User: My target is a bacterial DUF4440 domain-containing protein: MSDDRKAIDAIIARQFASLAWTPGTSGNWTGFAGDFLPGAALFAAVRPARSQSVEDFVTRMKGLAQTNLRAFHEDVLGVDIRIFGNVAIAAAGCRITENNEKISHGVEMMLLIKDAGAWRIVAQAWDTESPDEPMPEDLRTRD

The starting design is a 94-residue minibinder: GRYRYQERRESGGGPWTAEDAEDMAEIARDFYDYVTRRFPDLGDLSLMQQYQVILNLEEILADFRQVASTPEQKRLFRLGEELYRRVVEAFDSR

Computed backbone of the complex, before any changes:
Amino acid sequence: MSDDRKAIDAIIARQFASLAWTPGTSGNWTGFAGDFLPGAALFAAVRPARSQSVEDFVTRMKGLAQTNLRAFHEDVLGVDIRIFGNVAIAAAGCRITENNEKISHGVEMMLLIKDAGAWRIVAQAWDTESPDEPMPEDLRTRD
Amino acid sequence: GRYRYQERRESGGGPWTAEDAEDMAEIARDFYDYVTRRFPDLGDLSLMQQYQVILNLEEILADFRQVASTPEQKRLFRLGEELYRRVVEAFDSR
């Protein structure tokens, strides 16, 4: 595994680990935001599509943590990374667990750049597994 | 279309026009179709997804209430209100 691949894997792991909470705890919002380039664009799984800043996404997640969603975490499953020089794309399969009960699956897709020796996410979009759109098999398990 | 409506809304443009109402109806129709086609049982959505749908509907309905004038536009607005009620009920039941 190349150093670049290891760095991108670490970003993905930190991203999902940072968005976790339980009653009486909060996500690591600073750690989450730190892996994004300033001005990065996020696109949620809903339509019409709308670009959302990292700050707005964090604000929304903080709001969600104050609802009946009292516990949240995501497990990274399979990861597919393609690197060319100082640019990369990544796809990560994830398993979402809500309130230690409801399990769902989704795919996160990222565009990353390496700048001044550091990889950062410049854009990210995600969607949810459904009966008509199953998660790709190669994203269901870590190799 | 959708870009022009979003640009106007963000800039605080002038009074709503019939074209603005048509653009909003297209946005609303596309969103309702997305949610209902992709998620026929709102209880199958995660709480995170239900929350995002609720927030999007609140924005759409607030805007659409101001511009809906024709019988078809008012019918589309009422469909959105029913969808909102259903997703809020699903969210609150969890």
């Amino acid at each position: 595994m190349s150093d670049d691949r290891k760095a991108i894997d670490a970003i993905i792991a930190r991203q999902f680990a940072s968005l976790a909470w339980t009653p009486g705890t909060s996500g690591n919002w600073t750690g989450f935001a730190g892996d994004f380039l300033p001005g990065a664009a996020l696109f949620a799984a809903v339509r019409p599509a709308r670009s959302q800043s990292v700050e707005d996404f964090v604000t929304r997640m903080k709001g969600l943590a104050q609802t009946n969603l009292r516990a949240f975490h995501e497990d990274v499953l399979g990861v597919d990374i393609r690197i060319f020089g100082n640019v990369a794309i990544a796809a990560a399969g994830c398993r979402i667990t809500e309130n230690n009960e409801k399990i769902s699956h989704g795919v996160e897709m990222m565009l990353l750049i390496k700048d001044a020796g550091a990889w950062r996410i410049v854009a990210q979009a995600w969607d949810t597994e459904s009966p008509d759109e199953p998660m790709p098999e190669d994203l269901r398990t870590r190799d | 279309g959708r870009y022009r409506y979003q640009e106007r809304r963000e800039s605080g443009g002038g009074p709503w026009t019939a074209e603005d109402a048509e653009d909003m109806a297209e946005i609303a129709r596309d969103f309702y179709d997305y949610v209902t086609r992709r998620f026929p049982d709102l209880g199958d959505l995660s709480l995170m997804q239900q929350y995002q749908v609720i927030l999007n509907l609140e924005e759409i309905l607030a805007d659409f209430r101001q511009v809906a004038s024709t019988p078809e536009q008012k019918r589309l607005f009422r469909l959105g209100e029913e969808l909102y009620r259903r997703v809020v009920e699903a969210f609150d039941s969890r």

How does it sit?

Reply: The structures and effects described here all come from computational prediction, not measurement. The binder's helix 3 supplies the central contacts: Leu47, Met48 and Tyr51 cover a patch that includes the target's Met61, Leu64, Leu69 and Phe72. Helix 2 lies along the target loop carrying Val46, Arg47 and Pro48, while Phe91 in helix 4 rests on target Thr67 and Asn68.

User: What does Phe91Thr do?

Reply: Predicted binding is unchanged, so the parent sequence stays. Threonine gives up the ring's packing and a backbone hydrogen bond to target Asn68, contacts that appear dispensable in this background.

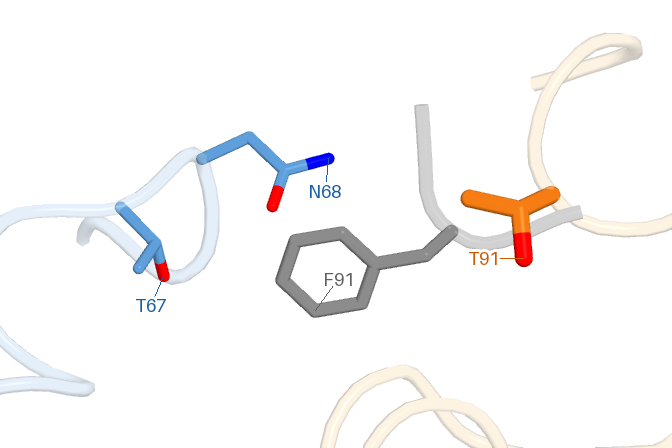
Phe91Thr near target Thr67 and Asn68, with the old side chain gray, the new one orange and target residues blue. These views use one predicted model apiece and draw its polar contacts as dashes; only those that persist from model to model count as bonds in the text.

User: And Val35Tyr?

Reply: This variant ranks better and becomes the parent sequence. Valine in helix 2 has no lasting target contact, whereas tyrosine hydrogen-bonds to the backbone of target Arg47. That extra reach probably helps, although binder Tyr34 loses its bond to target Ala45.

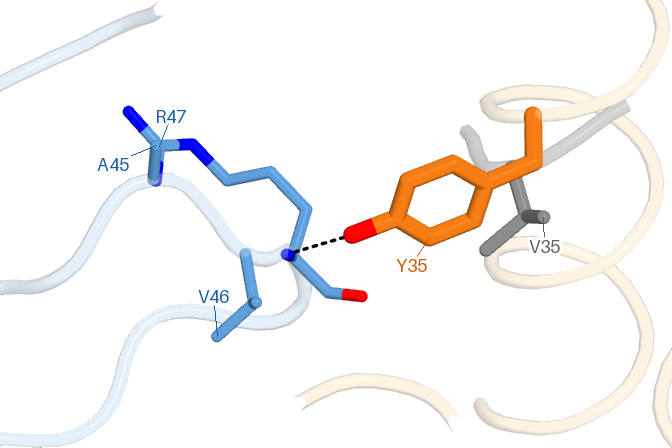
Val35Tyr beside target Ala45, Val46 and Arg47.

User: What about Tyr35Leu?

Reply: Predicted binding is reduced, and tyrosine stays. Leucine loses the bond to target Arg47. Like valine, it is shorter and has no hydroxyl, suggesting that hydrophobicity alone is not enough here.

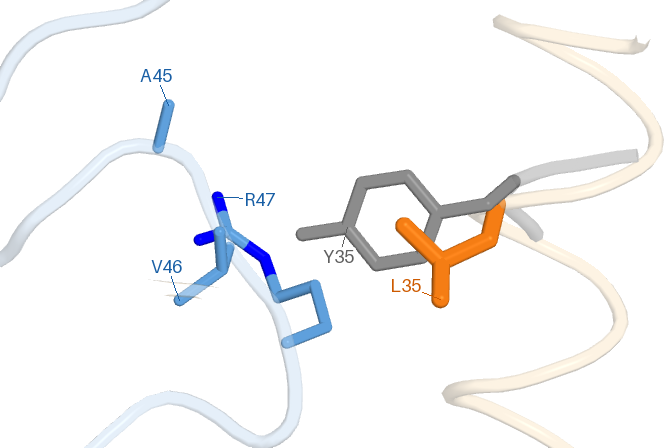
Tyr35Leu beside target Ala45, Val46 and Arg47.

User: How does Glu10Lys + Glu59Asp fare?

Reply: It ranks about the same, and neither change is kept. Lys10 in helix 1 adds a hydrogen bond to target Ser51, while Asp59 in helix 3 preserves the salt bridge to target Arg50. Either acid seems able to reach that arginine.

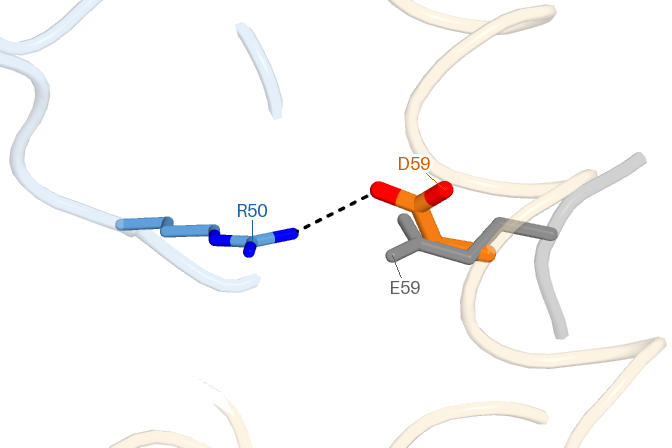
Glu59Asp with target Arg50.

User: What happens with Phe31Ala?

Reply: Predicted binding is improved, and Ala31 is carried forward. The phenylalanine in helix 2 presses against target Arg47 and Pro48, which alanine only grazes. The contacts do not explain the gain, though a smaller residue may let the helix settle more comfortably against the loop.

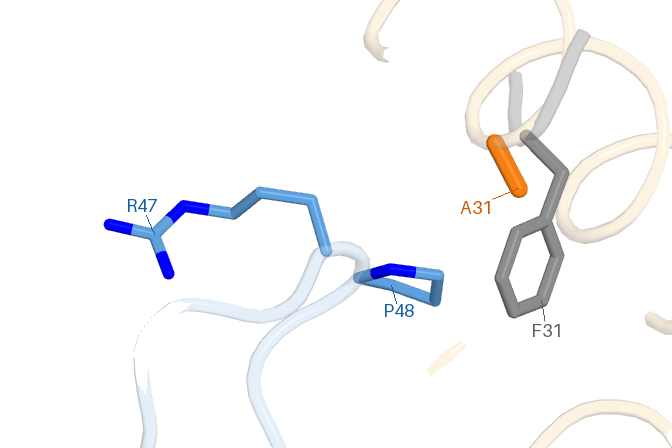
Phe31Ala next to target Arg47 and Pro48.

User: And Phe91Pro?

Reply: The variant is predicted to bind far worse and is dropped. Packing against target Leu64 and Thr67 and the backbone bond to target Asn68 disappear, leaving a faint contact with target Lys102. Since threonine sheds similar contacts harmlessly in the starting design, proline may also be distorting helix 4.

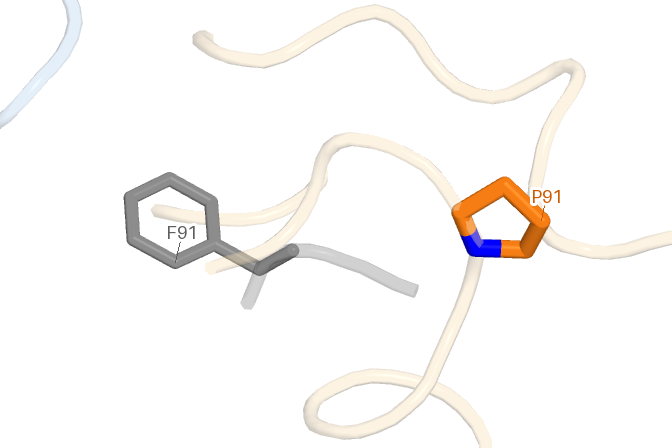
Phe91Pro, with the old binder overlaid on the new pose and no target residue near enough to draw.

User: What about Leu45Ala + Val53Tyr?

Reply: The pair ranks worse, so the parent sequence stands. Loop position 45 loses its backbone hydrogen bond to target Lys102, while Tyr53 in helix 3 touches target Val46 as valine does. Binder Gln49 also loses its bond to target Thr128. Either a loosened loop or the bulkier ring could be responsible.

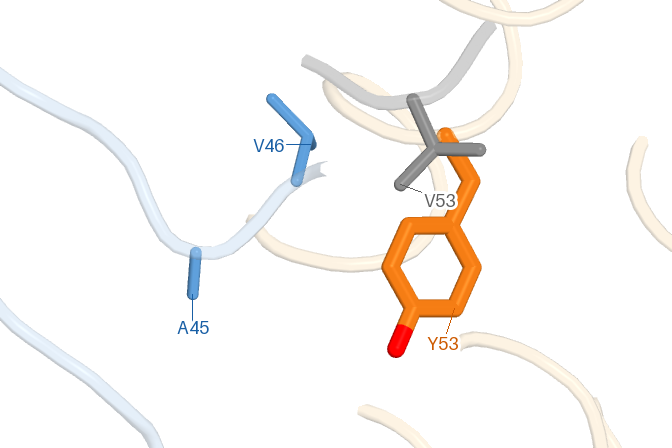
Val53Tyr by target Ala45 and Val46.

User: How does Arg38Tyr compare?

Reply: Predicted binding is essentially unchanged, and arginine remains. From helix 2, it forms a salt bridge to target Asp127 and hydrogen bonds to target Thr128 and Ser130. Tyrosine instead leans on target Asp132. New salt bridges elsewhere, including binder Asp30 to target Arg47, may compensate.

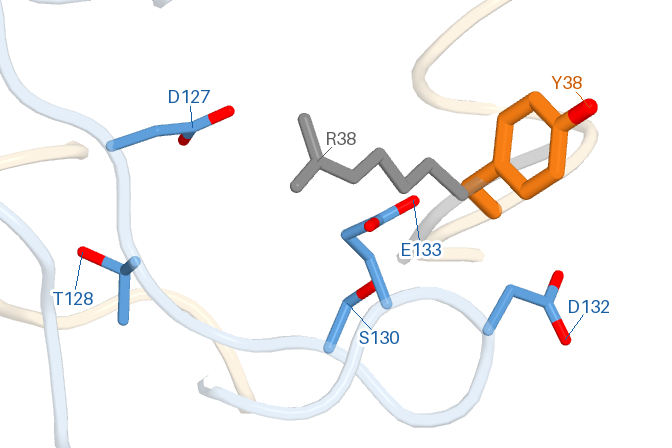
Arg38Tyr among target Asp127, Thr128, Ser130, Asp132 and Glu133.

User: What does Gln52Arg do?

Reply: It reduces predicted binding and is not kept. The binder's Gln52, in helix 3, hydrogen-bonds to target Arg60 and to the target's own Gln52. Arginine retains the latter bond but puts a positive charge beside target Arg60, so repulsion is a likely cause.

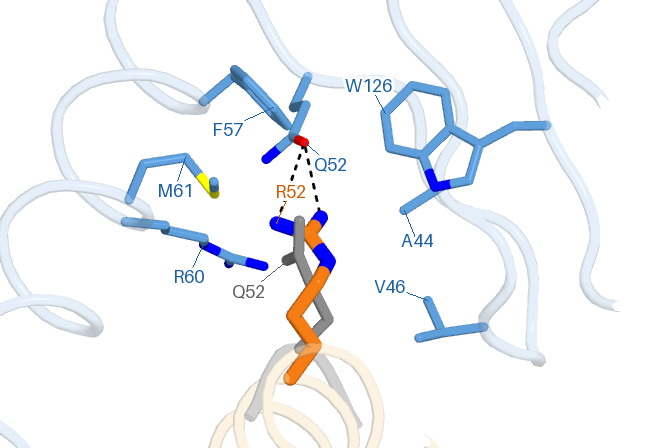
Gln52Arg with surrounding target residues, including Ala44, Gln52 and Arg60.

User: And Phe39Tyr + Arg94Gln?

Reply: Together they improve predicted binding, giving a new parent sequence. Loop position 39 goes from packing against target Thr128 and Ser130 to just brushing the serine. At the binder's C-terminus, glutamine gives up a salt bridge to target Glu101 but replaces a like-charge encounter with target Lys102 by a hydrogen bond. Relief of repulsion is plausible, but neither change can be credited alone.

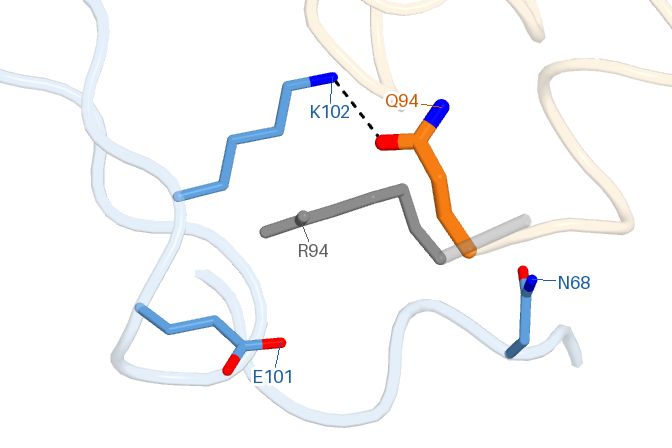
Arg94Gln near target Asn68, Glu101 and Lys102.

User: What about Tyr39Thr?

Reply: It ranks level with the parent sequence, which keeps tyrosine. Threonine loses the marginal contact with target Ser130, suggesting that this ring contributes little to the interface.

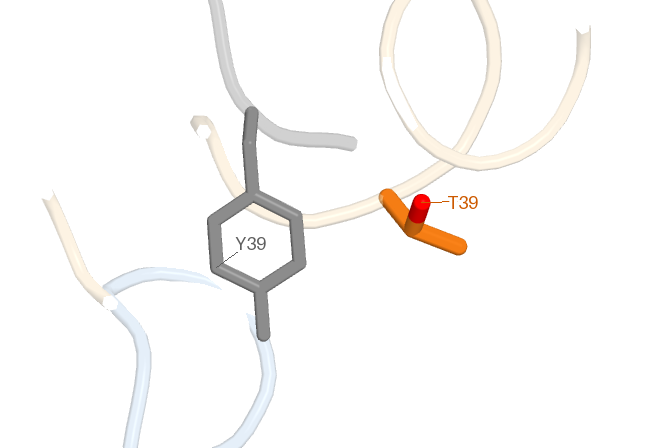
Tyr39Thr, with the old binder superimposed on the new pose and no target residue within drawing range.

User: How does Asn56Trp fare?

Reply: This variant is predicted to bind worse and is set aside. Asparagine in helix 3 hydrogen-bonds to target Arg60 and the backbone of target Pro48. Tryptophan lies against target Val46 and Arg50 but makes neither bond, so the site seems to suit a compact polar group.

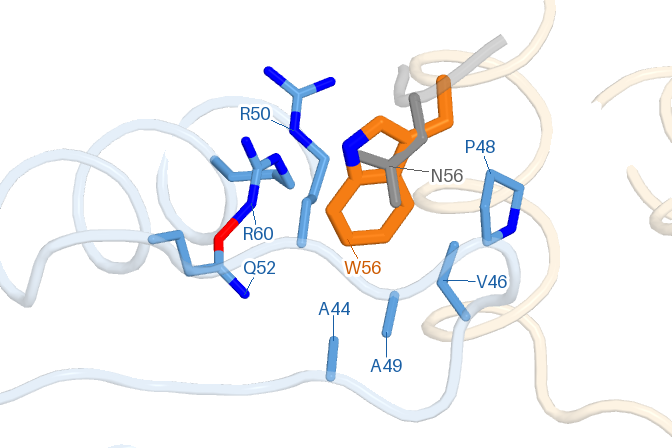
Asn56Trp amid target residues including Val46, Pro48, Arg50 and Arg60.

User: What happens with Gln52Asp?

Reply: Predicted binding holds steady, and glutamine stays. Aspartate still touches target Ala44 and Val46, and trades the hydrogen bonds to target Gln52 and Arg60 for a salt bridge with that arginine. The exchange appears roughly even.

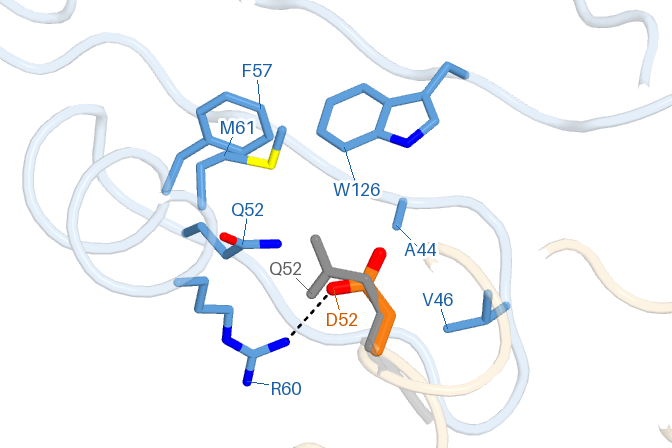
Gln52Asp with target residues including Ala44, Val46, Gln52 and Arg60.

User: And Phe91Asn?

Reply: It ranks worse, so phenylalanine is retained. Asparagine keeps the backbone bond to target Asn68 but loses the packing on target Leu64, Thr67 and Asn68. The ring may matter more here than in the starting design, where it lacks the Leu64 contact and threonine is tolerated.

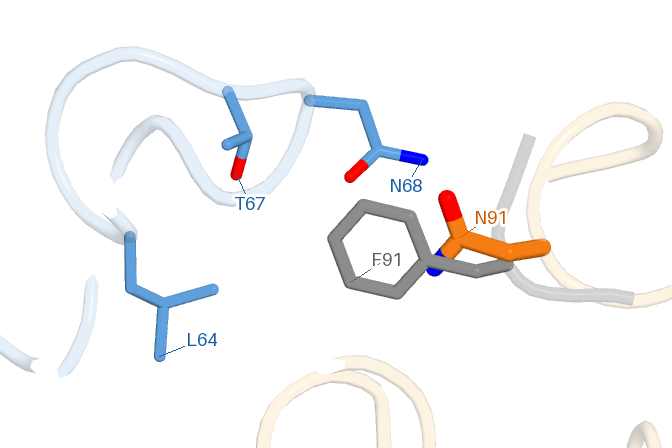
Phe91Asn beside target Leu64, Thr67 and Asn68.

User: What does Gln52Tyr do?

Reply: Predicted binding is reduced, and the change is discarded. Tyrosine touches more of the target, adding its Phe57 and Met61, but loses the hydrogen bond to target Arg60. Across glutamine, aspartate, arginine and tyrosine, a favorable polar interaction with Arg60 seems to count for more than extra packing.

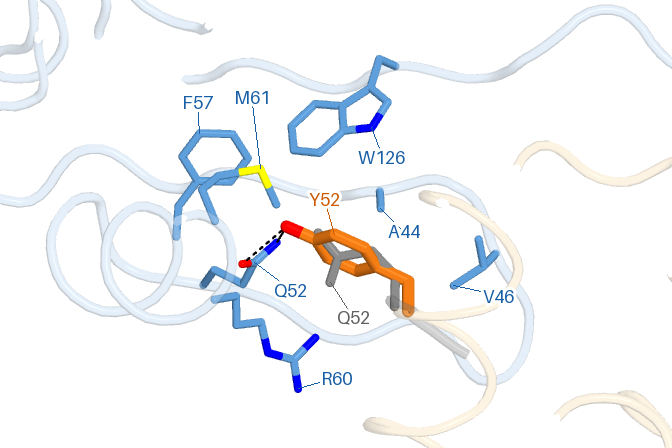
Gln52Tyr among target residues including Gln52, Phe57, Arg60 and Met61.

User: How about Leu55Asp + Gln94Met?

Reply: The variant ranks worse, and neither change is adopted. In helix 3, Asp55 swaps leucine's packing on target Arg60 for a salt bridge. Met94 loses the hydrogen bond to target Lys102, instead resting on target Glu101 and Lys102 and bonding through its backbone to target Asn68. Several helix 2 contacts with target Arg47 also vanish. Losing either nonpolar cover or the terminal amide might be costly, but the two effects cannot be separated.

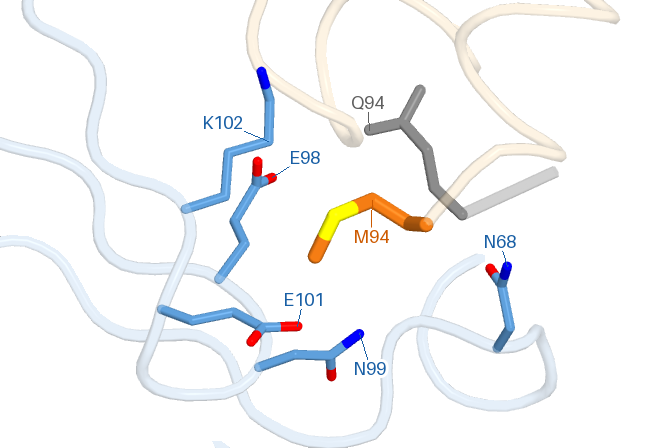
Gln94Met near target residues including Asn68, Glu101 and Lys102.

User: Which design ranks best overall?

Reply: The one carrying Phe31Ala + Val35Tyr + Phe39Tyr + Arg94Gln, which is predicted to bind far better than the start and has a confidently modelled interface.

Its sequence is: GRYRYQERRESGGGPWTAEDAEDMAEIARDAYDYYTRRYPDLGDLSLMQQYQVILNLEEILADFRQVASTPEQKRLFRLGEELYRRVVEAFDSQ

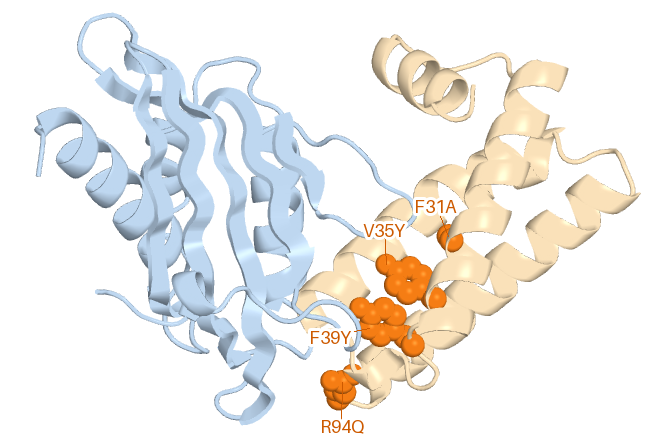
The whole final complex, with the target pale blue, the binder pale orange and side chains that differ from the start as orange spheres.

User: What does this target want from a binder?

Reply: The modelled interface centers on binder Leu47, Met48 and Tyr51 over the target's hydrophobic patch, although no variant tests them. Along the target's Arg47 loop, the predictions favor a small residue at binder position 31 and a tyrosine at 35 that reaches the backbone. Facing target Arg60, they favor compact polar partners: glutamine or aspartate at 52 and asparagine at 56. They also prefer phenylalanine at 91 in the later backgrounds, and Tyr39 with Gln94 as a pair, while positions 38 and 39 each tolerate a different side chain.

They argue against positive charge at 52, large rings at 52 or 56, aliphatic residues at 35, the pairs Leu45Ala + Val53Tyr and Leu55Asp + Gln94Met, and especially proline at 91.